Target, a bacterial N-acetyltransferase: MDKDVPDRRGDDDENAQAVLHHEREYVTADGAVFPRKVEIEIREMEVDDIPAVFHLGEEIFTASETPTLYRTWDEFEITSLFNADQEYCFVAEMDDQLVGFALGTTVTKRKSAWKYGYLIWLGVSPKHQRQGIANRLFDHFEDKMTEEGVRIFMVDTEASNISALEFFKKRGFGNPEEHIYLSMNPKTYEQEKRKQQLAARKHKNGVNNHNENGHTAEST

Starting binder, a nanobody (VHH): QVQLVESGGGLVQAGGSLRLSCAASGFTGSIIDMGWYRQAPGKEREFVAAISSKDGSPYYADSVKGRFTISRDNAKNTVYLQMNSLKPEDTAVYYCAVFVKSEGGLIPFYRYWGQGTQVTVSS

This is the structural model for those sequences.
């Protein structure tokens, strides 16, 4: 191998999307200028990566910007996903630092030979955006899933997450289906019951302070 | 029908011990791990400990490392939490949790919760 010449993988061809590293420049002792290798490695996640993945997710999923994701992102969730299917969990490294992750699993429906691939979490460091890391993570995820016989890829995201929707549409995802997630907080439920009881007492006494548009009506 | 039956809670003096157990039944999917969360009054539910069904590897929150031990009996789908050197800060409702990989559904994973058992550590 010629040690004075950088690895020619990942030339500046704008269609070379399979390039595994980002080129930079360096100067040899004789003044020649060459692209410097900048290595972004995509690899399978290991158990020792769990704390770093969790920390990175804390930087990505913040309470002010992504409050729902922030509240559901915890170390046990990551540990559980790793325990379920570590071979479908990938990390991106740059200069010995984790800069991204993709966590997924497969599901086999009934006794069908068909496997469904689910991408559950995809995150990239805010400091390293627009360097193709998300695409490279998804490429590895997709390749592994295809090798294992996955025929249909599934992802879900919040309808308000336009960036994620655009990314996945460019990757060939379509046919969106809306799902309604409902939750009940007992503390909030008790507060609503008290409001309804107070409103009923005011109505009985001939005082109606609010228009209740039926939003706390009986459910069936 | 999934059922999680918790037992072993109670009142204990600081420095004492309790052993919680949780028996799980009615699952049709694969159990990935079983564990414990807790919730003190006015606080969010927090992770305590979990144990992998695959290889029995335990995982602990920092606040309980060295004091609590999680174990399980795979044949009975039962998880145990041995709580030693208990502190008043450990006072909470303890919830059993089971993480299950679904078979053939739209949602690949489910987490099931028990009814909770009260642990009270007096100072």
């Amino acid at each position: 191998m010629d040690k004075d010449v950088p690895d020619r993988r990942g030339d500046d061809d704008e269609n070379a999307q399979a390039v595994l590293h980002h080129e930079r420049e360096y100067v040899t002792a004789d003044g020649a200028v060459f692209p410097r290798k900048v290595e972004i490695e995509i690899r399978e996640m290991e158990v020792d990566d769990i704390p770093a993945v969790f920390h990175l997710g804390e930087e990505i999923f913040t309470a002010s910007e992504t409050p729902t994701l922030y509240r559901t992102w915890d170390e046990f969730e990551i540990t559980s996903l790793f325990n379920a299917d570590q071979e479908y969990c990938f990390v991106a490294e740059m200069d010995d630092q984790l800069v991204g992750f993709a966590l997924g699993t497969t599901v086999t429906k009934r006794k069908s030979a068909w496997k469904y691939g689910y991408l559950i979490w995809l995150g990239v460091s805010p400091k390293h955006q627009r360097q193709g890391i998300a695409n490279r993570l998804f490429d590895h995820f997709e390749d592994k899933m295809t090798e294992e016989g996955v025929r249909i890829f599934m992802v879900d995201t919040e309808a308000s997450n336009i960036s994620a929707l655009e990314f996945f549409k460019k990757r060939g995802f379509g046919n969106p289906e809306e799902h309604i997630y409902l939750s009940m907080n007992p503390k909030t439920y008790e507060q609503e019951k008290r409001k309804q009881q107070l409103a009923a007492r005011k109505h009985k006494n001939g005082v109606n302070n609010h228009n209740e548009n039926g939003h706390t009506a009986e459910s069936t | 029908q999934v059922q999680l039956v918790e037992s072993g809670g109670g009142l204990v003096q600081a420095g004492g011990s309790l052993r919680l157990s949780c028996a799980a039944s009615g699952f049709t999917g694969s159990i990935i791990d079983m564990g414990w969360y807790r919730q003190a009054p006015g606080k969010e539910r927090e992770f305590v400990a979990a144990i992998s069904s695959k290889d029995g590897s335990p995982y602990y929150a920092d606040s309980v490392k060295g004091r609590f031990t999680i174990s399980r009996d795979n044949a009975k789908n039962t998880v145990y939490l041995q709580m030693n050197s208990l502190k008043p800060e450990d006072t909470a409702v303890y919830y059993c949790a089971v993480f299950v990989k679904s078979e053939g559904g739209l949602i690949p994973f489910y987490r099931y919760w028990g009814q909770g058992t009260q642990v009270t550590v007096s100072s």

The site comprises a helical stretch of the target from E75 to A84, the flanking loop residues D74 and D85, and strand and loop residues at T105 to R110 and Y118. Numbering runs sequentially along each chain and follows no antibody scheme. Every structure and binding outcome described here is computed, not measured.

The first design carries F109A, which is a large predicted loss for binding. In the starting binder, F109 of CDR3 lies against the target's L81, A84 and T105. With alanine there, no reliable complex is modelled. A methyl group probably cannot fill the largely nonpolar space that the ring occupies, and the starting sequence remains the running best.

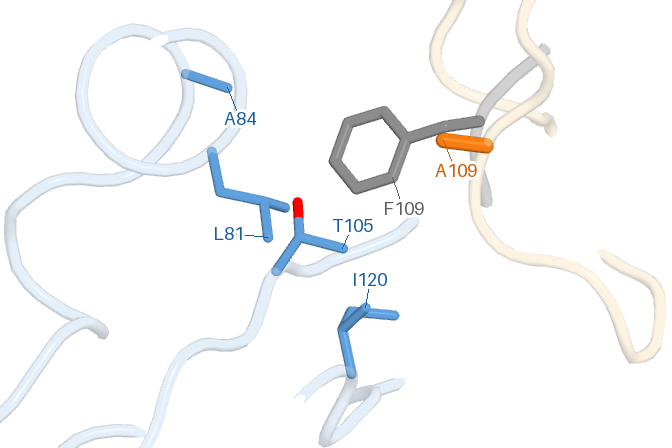
F109A beside target L81, A84, T105 and I120, with the old side chain gray, the new one orange and the target's residues blue. The close-ups each come from a single predicted structure, whose polar contacts are dashed; the text counts only contacts that most of the models share.

Pairing I32R in CDR1 with Y59R in CDR2 strongly disfavors binding in the prediction. Binder I32 rests on target N83 and A84, while binder Y59 lies against T79 and N83 and hydrogen-bonds to the latter. The double mutant has no trustworthy placement. Long, charged arginines may suit these uncharged contacts poorly, though the two effects cannot be separated.

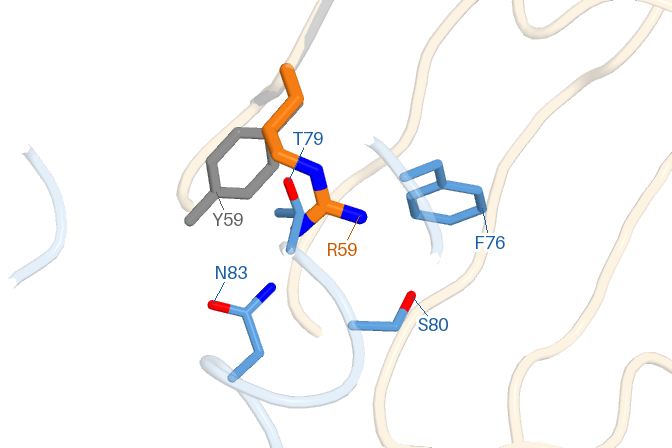
Y59R, laid onto the earlier design's pose, near target F76, T79, S80 and N83.

For K101S, predicted binding is sharply down. This CDR3 lysine forms a salt bridge with target D85 and hydrogen-bonds to T105 and the backbone of T106. The serine variant cannot be positioned with confidence. Serine is polar, but it lacks both the reach and the positive charge that this cluster of oxygen atoms appears to need.

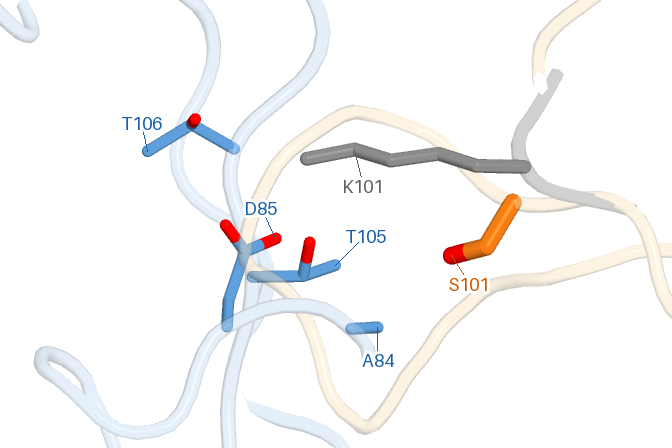
K101S, laid onto the earlier design's pose, near target A84, D85, T105 and T106.

Together, D33R in CDR1 and K54R in CDR2 greatly decrease the binder's predicted affinity. Binder D33 sits against target F76 and S80 and hydrogen-bonds to S80, whereas binder K54 only grazes N83. No dependable binding mode emerges for the pair. Crowding by an arginine close to the target helix at position 33 is plausible, but this design does not isolate it.

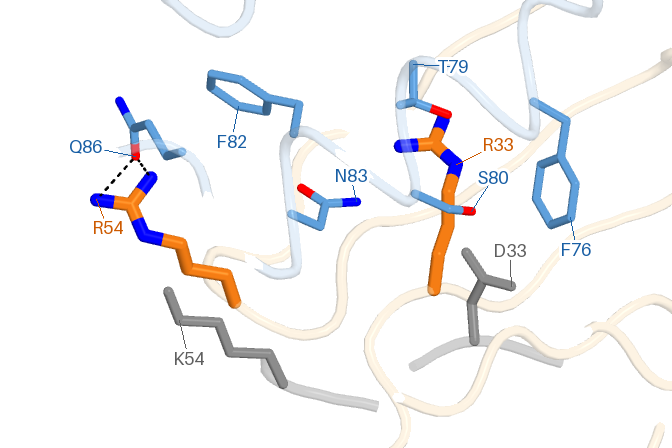
D33R and K54R with target F76, T79, S80, F82, N83 and Q86.

The combination of S52D in CDR2 and F109V in CDR3 is a loser by a wide computed margin, and its placement on the target is uncertain. Aspartate adds a charge where binder S52 merely brushes target N83. Valine stays hydrophobic but offers less surface to target L81, A84 and T105 than phenylalanine does. The result agrees with F109A, although S52D may contribute.

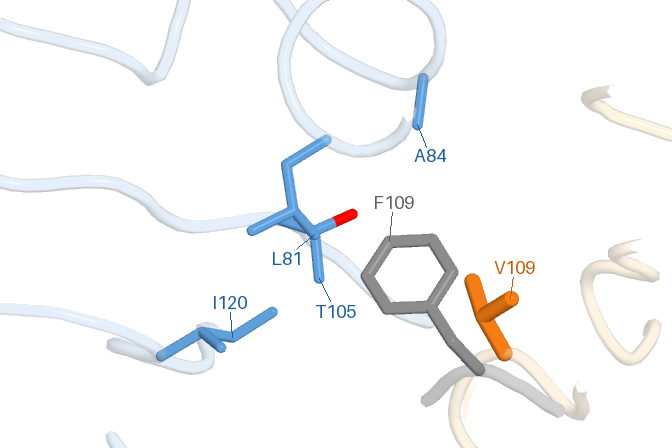
F109V, laid onto the earlier design's pose, near target L81, A84, T105 and I120.

According to the prediction, the variant with L106E and R111K, both in CDR3, binds better than the running best. Binder E106 retains the leucine's backbone hydrogen bond to target Y118 and adds a salt bridge with target K109. Binder K111 preserves the arginine's packing on target F76 and its salt bridge with E77, and also pairs with D74. Elsewhere, binder D33 gains a hydrogen bond to target T79, and binder F99 comes against L81. Better charge pairing is a likely explanation, though neither mutation can be credited alone. Both are carried forward.

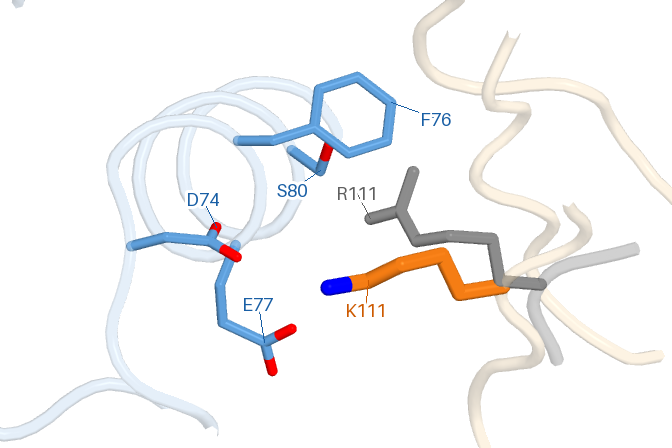
R111K with target D74, F76, E77 and S80.

P108N is a large loss for predicted binding. The CDR3 proline stacks against target T105 and Y118, and its replacement leaves no convincing model of the complex. Proline supplies a nonpolar ring and restricts the backbone. Asparagine does neither, so it may weaken the contact and loosen the loop at once.

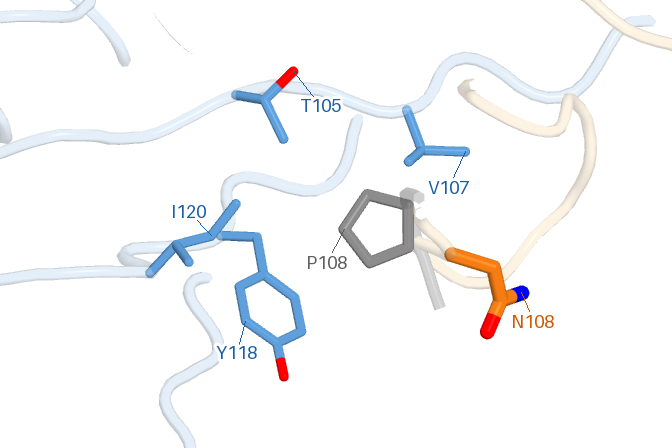
P108N with target T105, V107, Y118 and I120.

A97L, at the base of CDR3, disfavors binding in the model. Leucine touches target F76, as alanine does in the running best, but other contacts disappear: the hydrogen bond from binder D33 to target T79, the packing of binder Y59 on E75, and that of binder K111 on F76. The larger side chain seems to nudge the partners out of their fit, and alanine is retained.

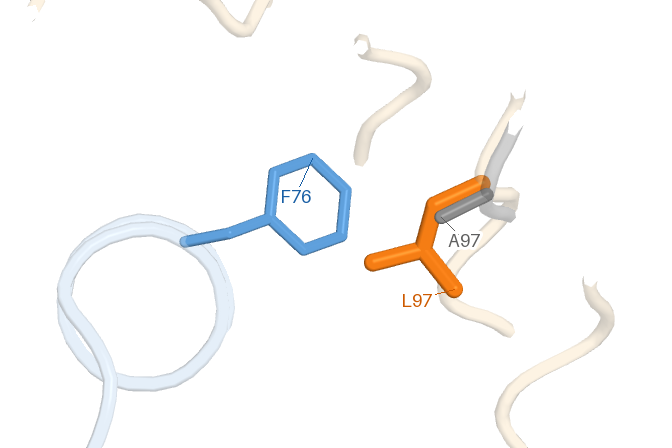
A97L next to target F76.

With F99K, computed binding is up. In the running best, this CDR3 phenylalanine contacts target F76, S80 and L81. Lysine gives up L81 but still lies along F76 and S80, and it forms a salt bridge with E77. Binder D33 loses a hydrogen bond to target S80, binder A97 leaves F76, and binder K111 no longer pairs with D74. A side chain with a nonpolar stem and a positive tip evidently suits this spot beside an acid well enough to offset those losses. F99K joins the running best.

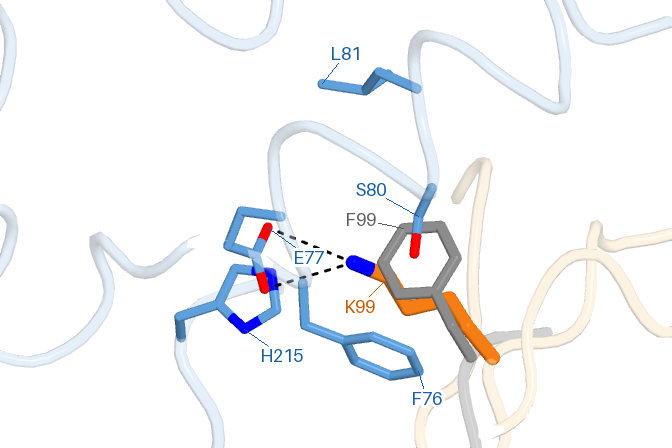
F99K with target F76, E77, S80, L81 and H215.

Within CDR1, the D33N change increases predicted affinity. The aspartate by now hydrogen-bonds to target T79, N83 and the backbone of S80. Asparagine bonds to T79, S80 and N83 and also to the backbone of F76, while packing against F76, T79 and S80. Binder A97 regains its contact with target F76, and binder I32 moves off N83. The amide is about the size of the carboxylate but can donate hydrogen bonds as well as accept them, which probably matches this uncharged part of the helix better. D33N is carried forward.

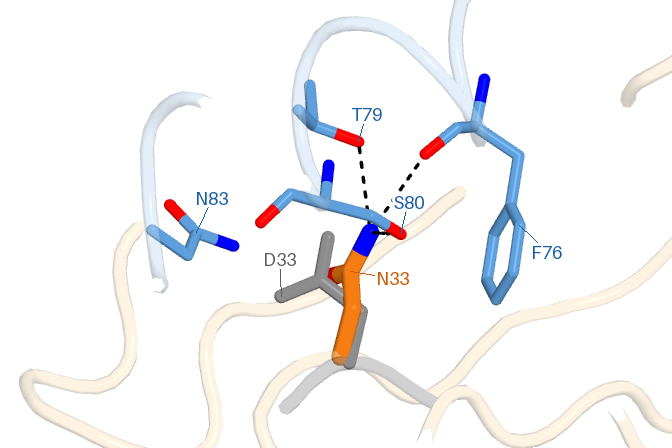
D33N with target F76, T79, S80 and N83.

A50R in CDR2 comes out as a heavy loser in the computation. Binder A50 lies directly against the ring of target F76, and the arginine variant finds no credible placement. Although target D74, E75 and E77 make the neighborhood acidic, there is probably too little room here for so large a side chain.

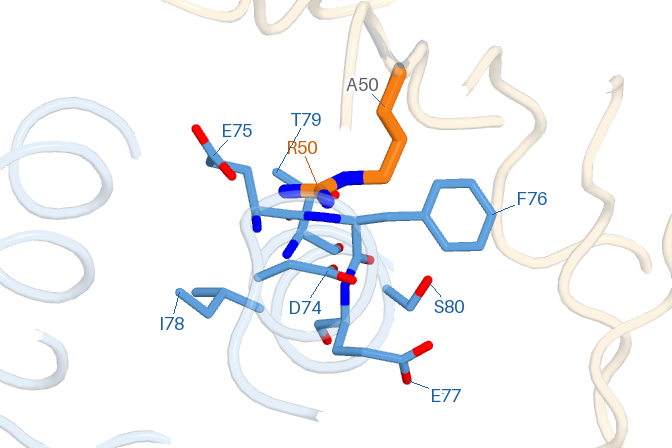
A50R, laid onto the earlier design's pose, beside the target stretch from D74 to S80, including F76.

The G104Y variant is predicted to bind far worse than the running best. Binder G104, in CDR3, makes a backbone-to-backbone hydrogen bond with target R110, and with tyrosine the arrangement of the complex becomes uncertain. Glycine may permit a close approach, or a backbone turn, that a bulky aromatic residue cannot adopt.

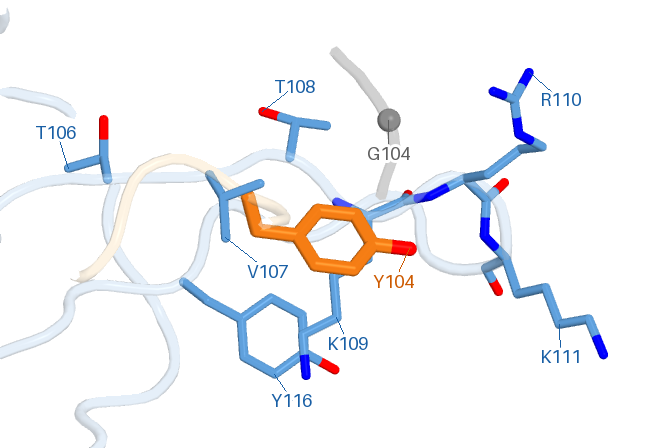
G104Y, laid onto the earlier design's pose, near target T106 to K111 and Y116.

G35N in CDR1 is a severe loss for modelled binding, with no well-defined complex. Binder G35 has only glancing contact with target F76, so lost contacts do not explain the result. The absence of a side chain may be what leaves space for the target's ring, or for the binder's own packing.

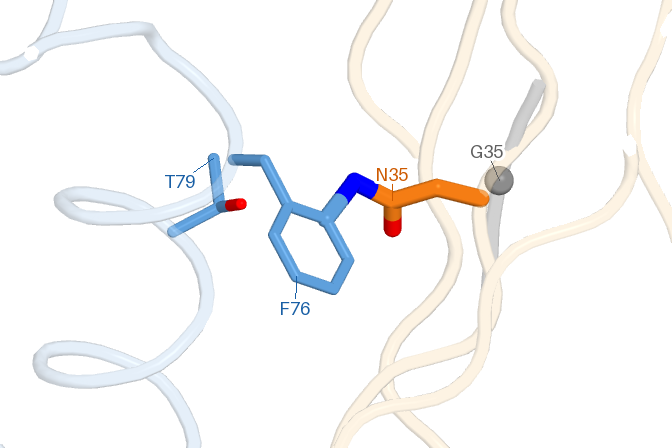
G35N with target F76 and T79.

G105V, within CDR3, is expected to disfavor binding strongly. The glycine only skims target V107 and K109, yet the valine variant cannot be placed reliably. The contacts again say little. A branched residue may distort the loop between binder G104 and E106, both of which hydrogen-bond to the target through their backbones.

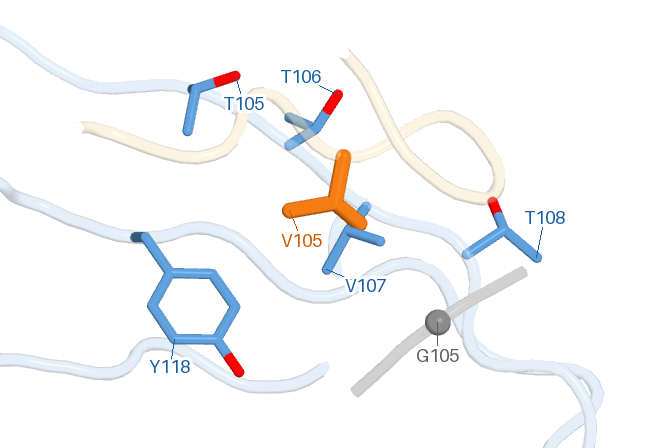
G105V, laid onto the earlier design's pose, near target T105 to T108 and Y118.

For Y59F in CDR2, predicted binding is essentially flat. In the running best, binder Y59 lies against target I50, P51, E75 and T79, and no longer makes its original hydrogen bond to N83. Phenylalanine keeps the same packing, and binder K54 picks up a hydrogen bond to the backbone of target N83. The hydroxyl thus appears dispensable in this background. With no clear gain, tyrosine stays.

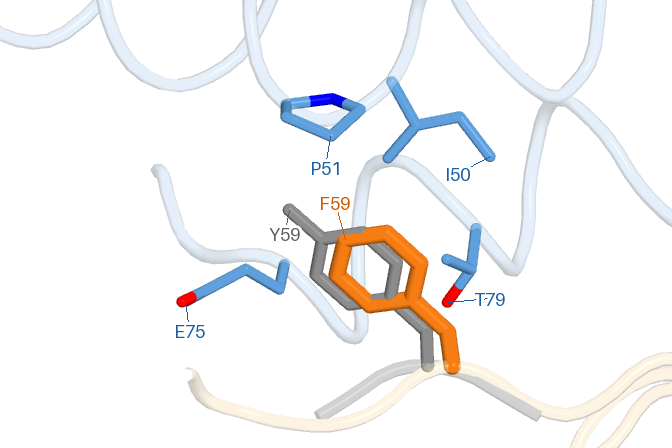
Y59F with target I50, P51, E75 and T79.

Combining N33Q and G35P in CDR1 decreases predicted affinity drastically, and no reliable bound arrangement is found. Glutamine keeps the amide but is longer, which could misalign the hydrogen bonds that binder N33 makes to target F76, T79, S80 and N83. Proline adds bulk and a backbone constraint near target F76, where G35N also fares badly. Either mutation could be responsible.

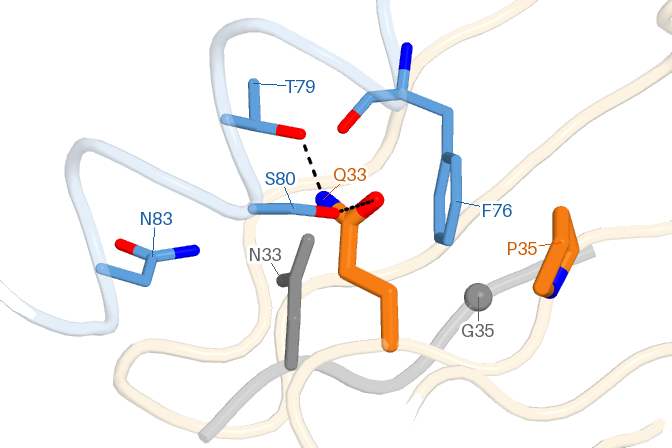
N33Q and G35P with target F76, T79, S80 and N83.

K54R alone is about neutral for predicted binding. The CDR2 lysine scarcely reaches target N83, and arginine adds a hydrogen bond to that residue's backbone without a clear benefit, perhaps because the position is peripheral. Lysine is kept. Although the background differs, this result points to D33R as the likelier cause of the earlier loss with D33R and K54R.

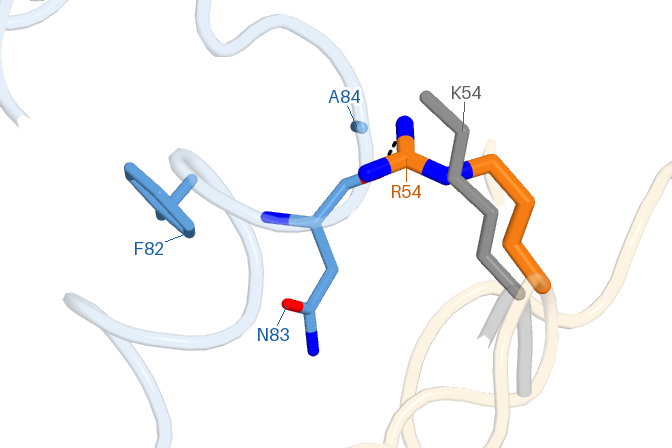
K54R with target F82, N83 and A84.

The best design overall carries D33N, F99K, L106E and R111K. It has a confidently modelled interface and is predicted to bind far better than the starting nanobody.

Final sequence: QVQLVESGGGLVQAGGSLRLSCAASGFTGSIINMGWYRQAPGKEREFVAAISSKDGSPYYADSVKGRFTISRDNAKNTVYLQMNSLKPEDTAVYYCAVKVKSEGGEIPFYKYWGQGTQVTVSS

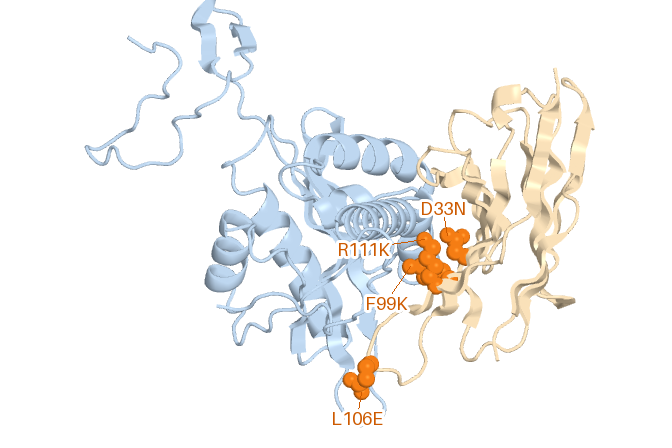
The whole final complex, with the target pale blue, the binder pale orange and the side chains that differ from the start as orange spheres.

The predictions favor a binder that fits closely around target F76. Framework Y37 and F47 contact that ring, and small residues at binder positions 35, 50 and 97 appear to leave room for it. Alongside, asparagine is the best residue tried at position 33, where it hydrogen-bonds along the target helix from F76 to N83. Binder F109 supplies a large hydrophobic ring for target L81, A84 and T105, and binder P108 a rigid nonpolar one for T105 and Y118. Either tyrosine or phenylalanine serves at position 59.

The predictions also favor complementary charges around this packing: lysine at binder position 99 for target E77, and at 101 for D85. Binder E106, facing target K109, and binder K111, facing E77, are supported only as a pair. The changes to avoid are shrinking binder F109 or K101, replacing P108 with a polar residue, enlarging the positions around target F76, and putting bulky side chains in place of the CDR3 glycines at 104 and 105.